A methionine flanked by an arginine and a glycine sits at the heart of this site on a MaoC/PaaZ C-terminal domain-containing protein from Bacillaceae. The binder is an antibody Fv. All structures and binding effects here come from computation, not experiment.

Target: MSPTSMISHRLIFSKQDIRDYAEVSGDFNPIHLSEKDAKRMGFKACLVHGMLVMGRIGAVCRAQLGIEAFIKDYDIRFQAPVYVESPYELELEMEGHELSFHLYSKAGSSVIKGKTKINTSRMEDHHEW

Starting Fv: VH: EVQLVESGGGLVQPGGSLRLSCAASGFEDDVLGMSWVRQAPGKGLEWVATIDLDEGYIYYLDSVKGRFTISRDSSKNTLYLQMNSLRAEDTAVYYCAPPADGRFPYWGQGTLVTVSS VL: DIQMTQSPSSLSASVGDRVTITCKASQNIYDPLAWYQQKPGKAPKTLIYLSDILDTGVPSRFSGSGSGTDFTLTISSLQPEDFATYFCLQVYSFPPTFGQGTKVEIK

Predicted structure:
Amino acid sequence: MSPTSMISHRLIFSKQDIRDYAEVSGDFNPIHLSEKDAKRMGFKACLVHGMLVMGRIGAVCRAQLGIEAFIKDYDIRFQAPVYVESPYELELEMEGHELSFHLYSKAGSSVIKGKTKINTSRMEDHHEW
Amino acid sequence: EVQLVESGGGLVQPGGSLRLSCAASGFEDDVLGMSWVRQAPGKGLEWVATIDLDEGYIYYLDSVKGRFTISRDSSKNTLYLQMNSLRAEDTAVYYCAPPADGRFPYWGQGTLVTVSS
Amino acid sequence: DIQMTQSPSSLSASVGDRVTITCKASQNIYDPLAWYQQKPGKAPKTLIYLSDILDTGVPSRFSGSGSGTDFTLTISSLQPEDFATYFCLQVYSFPPTFGQGTKVEIK
Repeated sequence: MSPTSMISHRLIFSKQDIRDYAEVSGDFNPIHLSEKDAKRMGFKACLVHGMLVMGRIGAVCRAQLGIEAFIKDYDIRFQAPVYVESPYELELEMEGHELSFHLYSKAGSSVIKGKTKINTSRMEDHHEW
Repeated sequence: EVQLVESGGGLVQPGGSLRLSCAASGFEDDVLGMSWVRQAPGKGLEWVATIDLDEGYIYYLDSVKGRFTISRDSSKNTLYLQMNSLRAEDTAVYYCAPPADGRFPYWGQGTLVTVSS
Repeated sequence: DIQMTQSPSSLSASVGDRVTITCKASQNIYDPLAWYQQKPGKAPKTLIYLSDILDTGVPSRFSGSGSGTDFTLTISSLQPEDFATYFCLQVYSFPPTFGQGTKVEIK
């Protein structure tokens, strides 16, 4: 398998990203789209949809590491909310067949911790449709 | 070091009034809002009111709207709940609690309001 | 207003048991739901928020799951300090509303 590698990648979710995702997913909860509604429950800003964050991490993995997304089995834990228009740092580390990813806030606090396995059986699974 | 201290509870007859106070200290970040949440004896929790400390928007539970008034004295970092036209169903322990990230991470000890003849 | 219905209303379990408590929302709330623990004479304590984020200092034996209308709090191995009343809070829509609570008693 590939040798260990580590990559750092900056992530920001724009207001347009959130509007586009709301349209596709049908999740128009005001905590994602209205700062007034988010702030009255103590959110600092609008929140990014959790599934959009996961999708973006998958896209970065594919683009940065040349890894085909195979993606039934993310082991992922959110440790804090992800805010719209805030900068985050995604760290990726590959060790053999395992990809680890860790999202940090601008202040360095852990926001997401996760792992997934790199799996060539994805190609075989595709023909079983 | 976060401290929230409620006071001003007591026994009052129906139709009476009370003013609750909440003294807040020890927050390291700016507090975005303050809420009152109540719990009737042996019952569940009920949100009562919230004030947004940035733009000053105020939200009330429908059953208290027009009877309760939330306000703040920023010079003393104190939150108030003026309760008028009190009813038996207002009997509860009243907590002040700032909302943060979709929950209430800090609560005071509560102050008991009893509305009874 | 959104009503939150918890089940069961009470349960008895032994130390080491896996305990599951559910909340059902009267409409789709997607995911902004919190779980609280309350012991007699004390203010509530947050365990979980946004359905599955563990609040600071909460033991990892607590976990939350679910979305839409059905939400679950799980205690993977019940400890003596876990007997308390548990309740959920939805913050999808104003007014925020709490479930009626689930009392967990240790045999």

Numbering runs sequentially along each chain, not by an antibody scheme. Binder residues are marked heavy or light, and all others belong to the target. Initially, both CDR3 loops gather around Met41, light CDR1 lies beside Asp27 and Ile31, and light CDR2 covers Phe78 through Pro81. Each step changes the incumbent, the best design so far.

## Step 1: Heavy 52, light 93

Set against the starting design, heavy p.Asp52Tyr/light p.Ser93Gly is predicted to bind better and becomes the incumbent. Neither old residue makes steady contact. In CDR2, heavy Tyr52 packs against Lys39 and Arg40 and hydrogen-bonds to the Arg40 backbone, while light Gly93 only grazes Arg40. A ring suits those long aliphatic stems, but the pose also shifts, rearranging other contacts, so the credit cannot be divided.

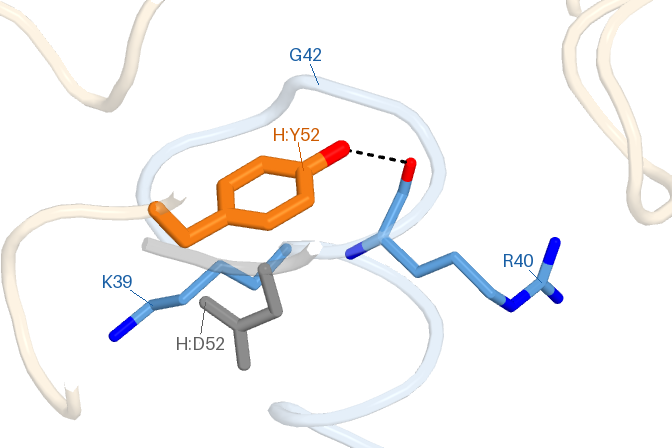
Heavy p.Asp52Tyr beside target Lys39, Arg40 and Gly42, with the old side chain gray, the new one orange and target residues blue. These views use one predicted model apiece and draw its polar contacts as dashes; some don't hold up in repeat predictions, and the text doesn't count them.

## Step 2: Light 30 and 91

I expect light p.Tyr30His/p.Val91Thr to weaken binding greatly. In the incumbent, light Tyr30 rests on Asn29 and light Val91 on Met41. Both replacements are more polar and might pack less well, but the variant has no reliable pose in which to check.

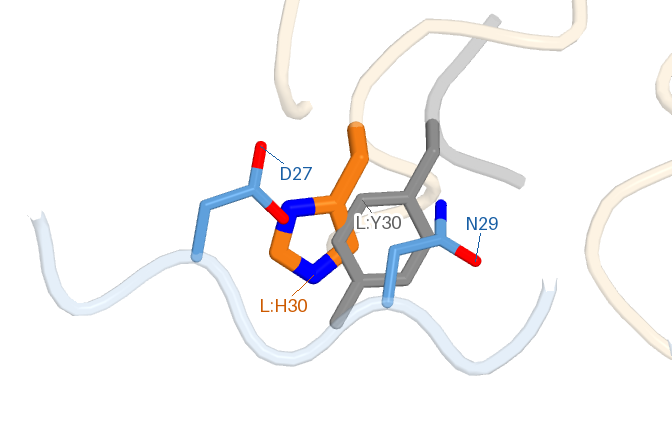
Light p.Tyr30His with target Asp27 and Asn29.

## Step 3: Light 96

For light p.Pro96Trp the predicted binding outlook is positive, and the change is kept. The proline has no persistent contact by now, whereas the indole brushes Arg40, Met41 and Gly42. Light Tyr30 gains Pro30, and light Tyr92 loses a backbone hydrogen bond to Arg40. Such faint contacts explain little, though the extra bulk may help seat the neighbouring loops.

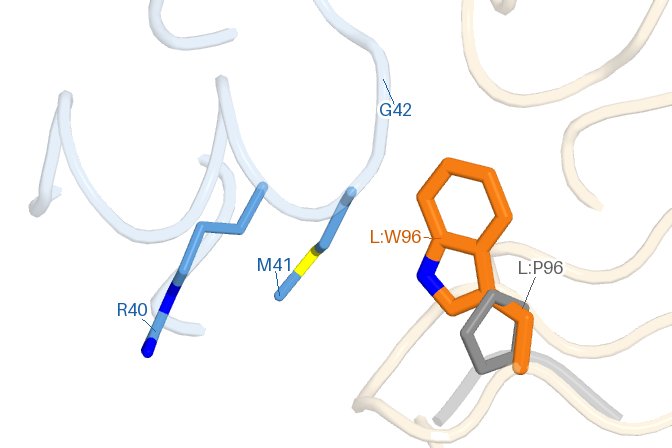
Light p.Pro96Trp with target Arg40, Met41 and Gly42.

## Step 4: Heavy 52 and 58, light 91

Compared with the incumbent, heavy p.Tyr52Ser/heavy p.Ile58Thr/light p.Val91Thr is predicted to bind far worse. No dependable pose emerges. Serine is probably too short to replace heavy Tyr52, which packs on Arg40 and bonds to the Lys39 and Arg40 backbones. Heavy Ile58 has no steady contact to lose. Light p.Val91Thr, near Met41, also accompanies the lost pose in step 2, so it remains a suspect.

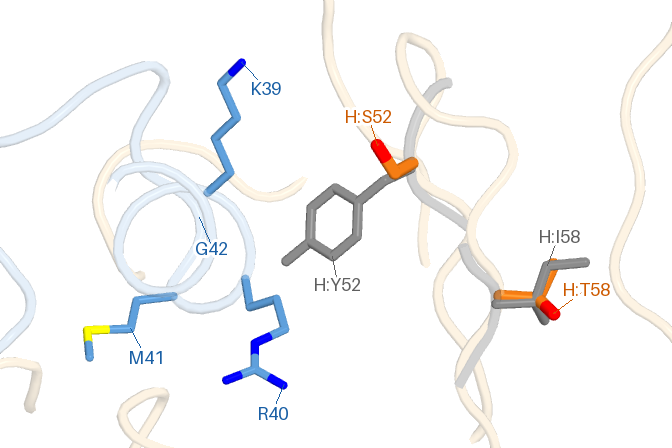
Heavy p.Tyr52Ser/p.Ile58Thr laid onto the incumbent's pose, with target Lys39 through Gly42.

## Step 5: Light 30

My expectation is that light p.Tyr30Leu weakens binding sharply. The tyrosine spans Asn29 and Pro30, while leucine reaches only Asn29. Light Tyr92 also leaves Pro30, and heavy Tyr59 leaves Arg40. This change stands alone, so I infer that hydrophobicity is not enough here: a broad ring fits this proline-bearing edge better.

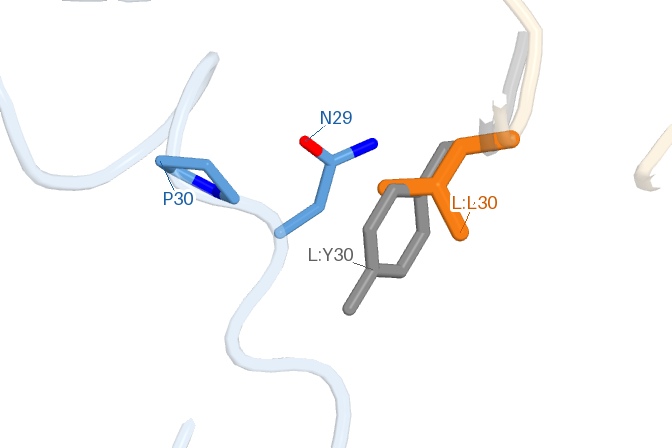
Light p.Tyr30Leu with target Asn29 and Pro30.

## Step 6: Heavy 101, light 50 and 53

The computed binding outlook for heavy p.Asp101Tyr/light p.Leu50Asn/light p.Ile53Val is strongly negative. Heavy Asp101 normally bonds backbone to backbone with Gly42, packs against Phe43 and Pro81, and hydrogen-bonds to Tyr83. Light Leu50 covers Phe43 and Leu47, and light Ile53 covers Gln79 and Ala80. Removing the carboxylate while thinning that nonpolar cover is plausibly costly, but the pose is too uncertain to say more.

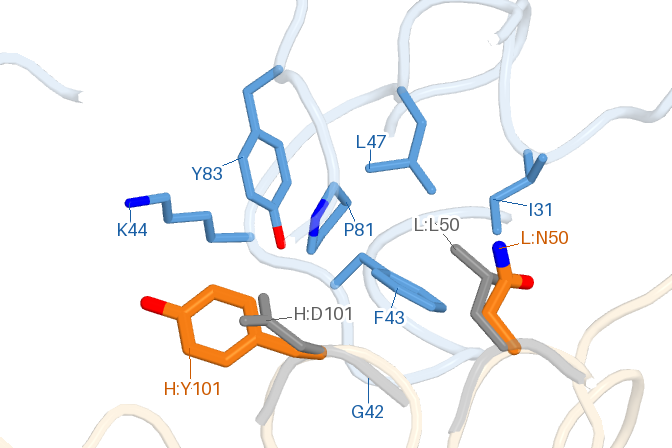
Heavy p.Asp101Tyr/light p.Leu50Asn laid onto the incumbent's pose, with target residues including Phe43, Leu47, Pro81 and Tyr83.

## Step 7: Light 30, 92 and 94

Against the incumbent, light p.Tyr30Thr/p.Tyr92Val/p.Phe94Arg is modelled as a much poorer binder. Light Thr30 hydrogen-bonds to Asn29, but light Asp31 loses its own bond there. Light Val92 keeps Met41, yet neither shortened side chain reaches Pro30. Light Arg94 merely skims Arg40, trading the phenylalanine's packing for a like charge. Any of these could contribute.

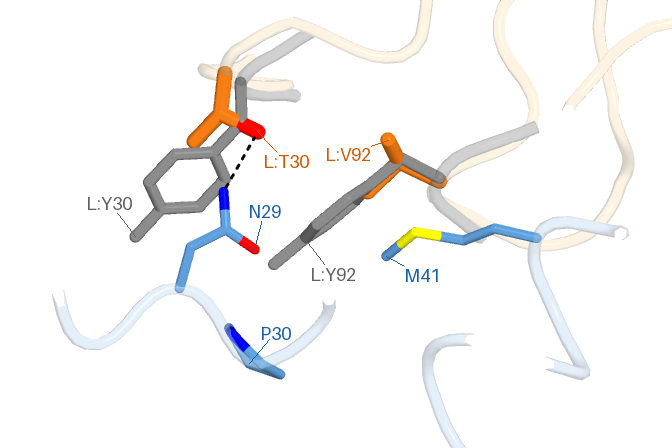
Light p.Tyr30Thr/p.Tyr92Val with target Asn29, Pro30 and Met41.

## Step 8: Light 92 and 96

I predict that light p.Tyr92Ile/p.Trp96Ala weakens binding considerably. Light Ile92 holds Met41 but gives up Pro30, and light Ala96 loses the indole's glancing contacts. Some contacts appear elsewhere, while heavy Tyr52 loses its bond to the Lys39 backbone. Removing both rings may leave light CDR3 too small to fill its part of the interface.

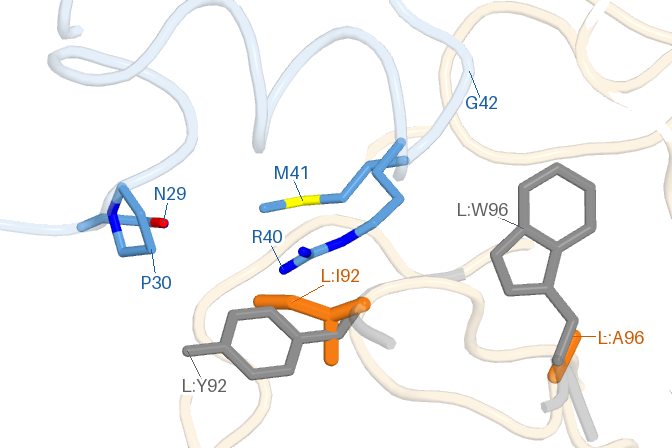
Light p.Tyr92Ile/p.Trp96Ala with target Asn29, Pro30 and Arg40 through Gly42.

## Step 9: Light 92

For light p.Tyr92Phe the predicted binding outlook is neutral, and the incumbent stays. Phenylalanine lies against Pro30 and Met41 just as tyrosine does. The hydroxyl therefore looks dispensable, and the ring seems to do the work.

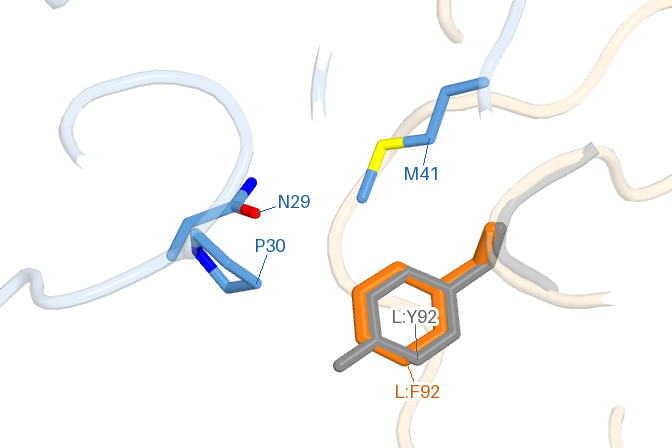
Light p.Tyr92Phe with target Asn29, Pro30 and Met41.

## Step 10: Heavy 52, light 91

Heavy p.Tyr52Glu/light p.Val91Ile is predicted to bind less well than the incumbent. Glutamate might seem a natural partner for Lys39 and Arg40, but it hardly reaches Arg40 and loses the tyrosine's hydrogen bonds. Light Ile91 packs more fully on Met41 than valine, while heavy Gly102 loses its backbone bond to Gly42. I suspect the missing ring, although the changes are not separated.

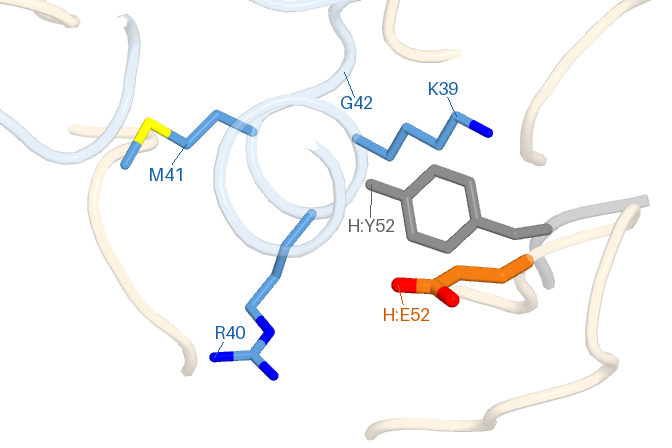
Heavy p.Tyr52Glu with target Lys39 through Gly42.

## Step 11: Heavy 57 and 100, light 91

I expect heavy p.Tyr57Arg/heavy p.Ala100Thr/light p.Val91Met to weaken binding severely. The Fv docks differently. Heavy Arg57, replacing a tyrosine with no steady contact, forms a salt bridge to Asp17 and bonds to the Ile12 backbone, but sits near the like-charged Arg56. Heavy Thr100 loses alanine's slight touch on Gly42, and light Met91 grazes Lys15 instead of Arg40 and Met41. The new contacts apparently cannot replace the original site.

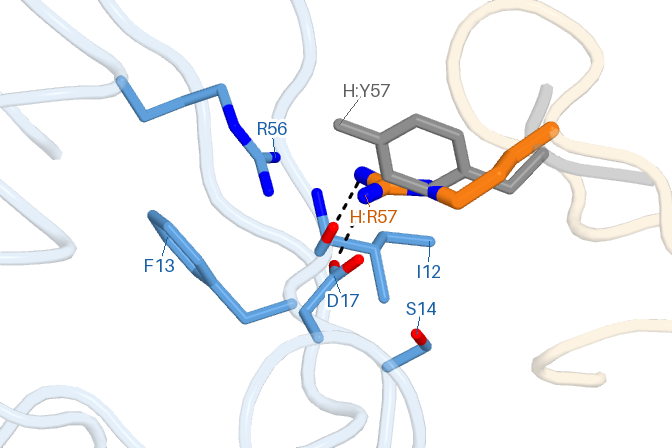
Heavy p.Tyr57Arg, with the old binder laid onto the new pose, near target Ile12, Asp17 and Arg56.

## Step 12: Heavy 99, light 31 and 54

The computed binding outlook for heavy p.Pro99Leu/light p.Asp31Asn/light p.Leu54Trp is positive, and all three carry forward. Heavy Leu99 packs against Gly42, which proline only brushes. Light Asn31 preserves the hydrogen bond to Asn29. Where leucine just grazes Gln79, light Trp54 lies on Arg77 and pairs its backbone with Phe78. Heavy Asp30 also gains a salt bridge to Lys44, though heavy Tyr52 loses its Lys39 bond. Indole against arginine is favourable chemistry, but the gain belongs to the set.

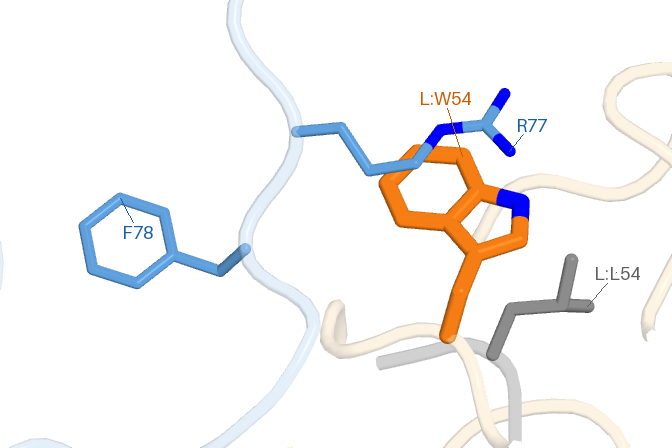
Light p.Leu54Trp with target Arg77 and Phe78.

## Step 13: Light 31 and 52

Light p.Asn31Ser/p.Asp52Gln and the incumbent are predicted to bind about equally, so nothing is adopted. Light Ser31 keeps the bond to Asn29, and light Gln52 touches Phe78 as faintly as aspartate does. Light position 31 seems content with several small hydrogen-bonding side chains.

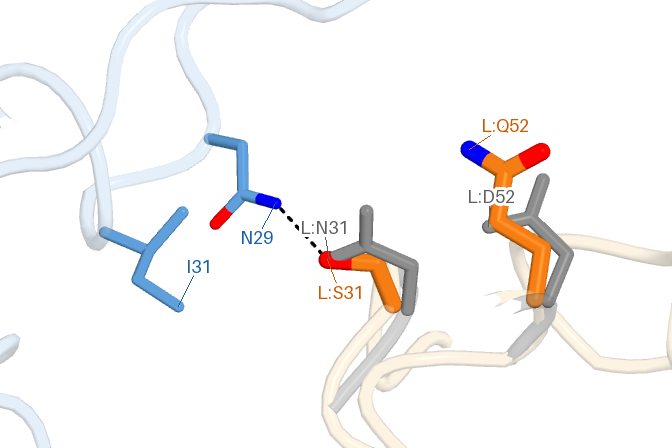
Light p.Asn31Ser/p.Asp52Gln with target Asn29 and Ile31.

## Step 14: Heavy 102, light 94

My prediction is that heavy p.Gly102Ile/light p.Phe94Glu weakens binding greatly. Heavy Ile102 packs on Met41 and Phe43, but the glycine's backbone bond to Gly42 moves to Met41. Light Glu94 swaps packing on Arg40 for a salt bridge. Meanwhile heavy Asp101 leaves Pro81, and light Tyr49 loses its bond to the Gln79 backbone. The branched side chain may displace heavy CDR3, and an exposed ion pair may not repay the lost ring.

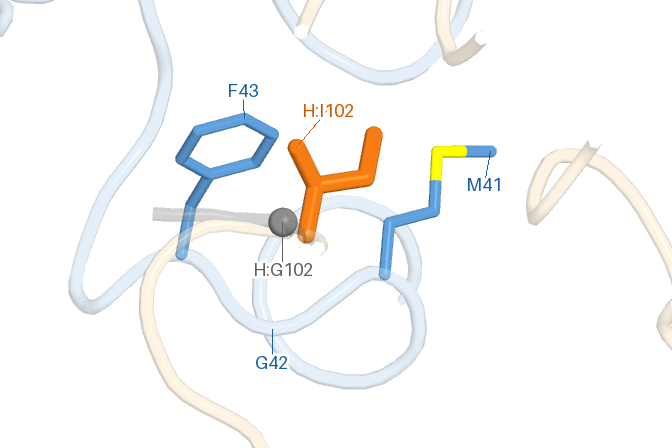
Heavy p.Gly102Ile with target Met41, Gly42 and Phe43.

## Step 15: Heavy 32 and 101, light 53

For heavy p.Leu32Arg/heavy p.Asp101Tyr/light p.Ile53Val the modelled binding outlook is very poor. Heavy Arg32 keeps leucine's contacts with Gly42 through Lys44, adding Lys39 and a bond to the Phe43 backbone. However, it puts positive charge between lysines, and the heavy Asp30 salt bridge disappears. Heavy Tyr101 gains Ala80 but loses the Tyr83 bond. Light Val53 only grazes Phe78, whereas isoleucine spans Phe78 through Pro81. The latter two changes recur from step 6, still unseparated.

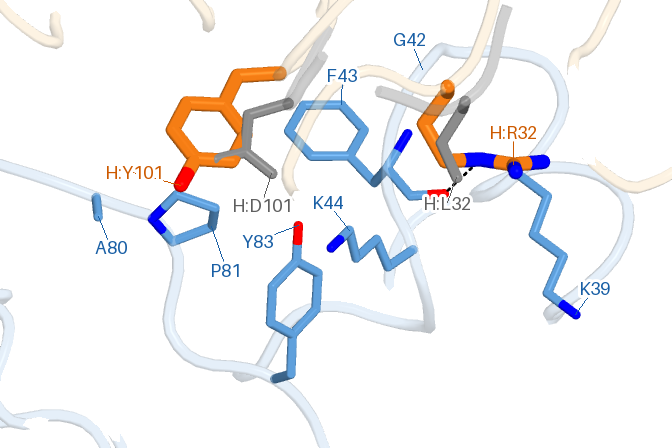
Heavy p.Asp101Tyr/p.Leu32Arg with target residues including Lys39, Phe43, Lys44, Pro81 and Tyr83.

## Step 16: Light 53 and 96

Set against the incumbent, light p.Ile53Trp/p.Trp96Gln is predicted to bind much worse. Light Trp53 retains Phe78, Ala80 and Pro81 but loses Gln79, and light Gln96 skims Arg40 as tryptophan does. Heavy Glu55 gains a salt bridge to Lys39 as the Lys44 bridge breaks, and light Tyr49 leaves Pro81. These exchanges do not clearly explain so large a drop.

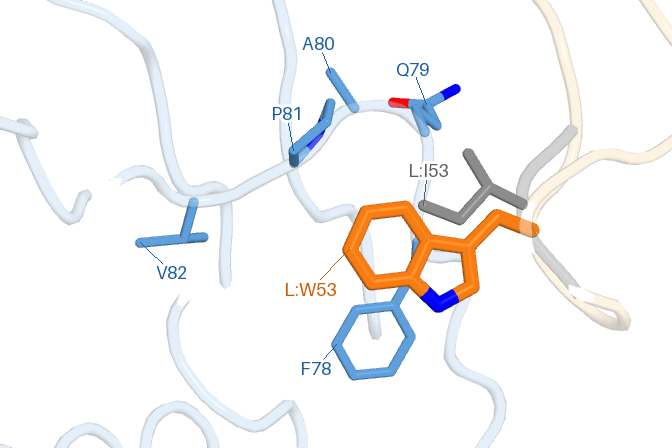
Light p.Ile53Trp with target Phe78 through Val82.

## The final design

The best design is the one from step 12, combining heavy p.Asp52Tyr/p.Pro99Leu with light p.Asp31Asn/p.Leu54Trp/p.Ser93Gly/p.Pro96Trp. It is predicted to bind far better than the starting Fv, with a confidently modelled interface.

Final Fv: VH: EVQLVESGGGLVQPGGSLRLSCAASGFEDDVLGMSWVRQAPGKGLEWVATIYLDEGYIYYLDSVKGRFTISRDSSKNTLYLQMNSLRAEDTAVYYCAPLADGRFPYWGQGTLVTVSS VL: DIQMTQSPSSLSASVGDRVTITCKASQNIYNPLAWYQQKPGKAPKTLIYLSDIWDTGVPSRFSGSGSGTDFTLTISSLQPEDFATYFCLQVYGFPWTFGQGTKVEIK

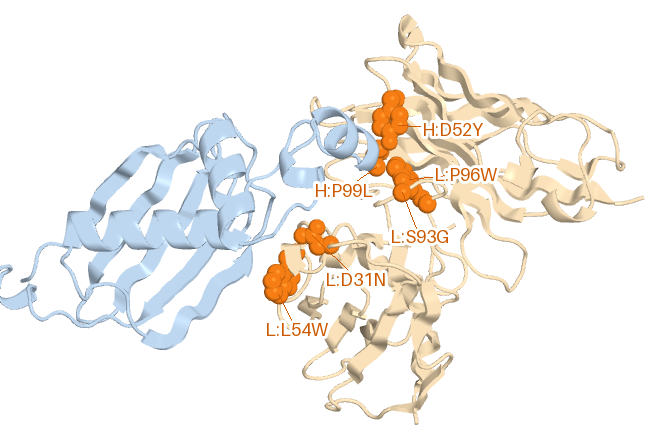
The final complex, with the target pale blue, the binder pale orange and side chains that differ from the start as orange spheres.

## What the target wants

The predictions favour aromatic rings along Asn29, Pro30, Arg40 and Met41. The clearest single-change evidence supports tyrosine at light 30, tryptophan at light 96, and either tyrosine or phenylalanine at light 92. Combined changes also point to heavy Tyr52 and light Phe94 against Arg40, and a small polar residue at light 31 for Asn29.

Around Gly42, the favoured design pairs backbone through heavy Asp101 and Gly102, with the aspartate also reaching Tyr83. Heavy Leu32 and Leu99 pack alongside, and heavy Asp30 meets Lys44. On the other flank, light Leu50 covers Phe43 and Leu47, while light Tyr49, Ile53 and Trp54 cover Arg77 through Pro81.

The predictions argue against trading the interface rings for small or charged side chains, even when a salt bridge results. With less certainty, since these changes never appear alone, they also disfavour bulk at heavy 101 and 102, positive charge at heavy 32, resizing light Ile53 and replacing light Val91.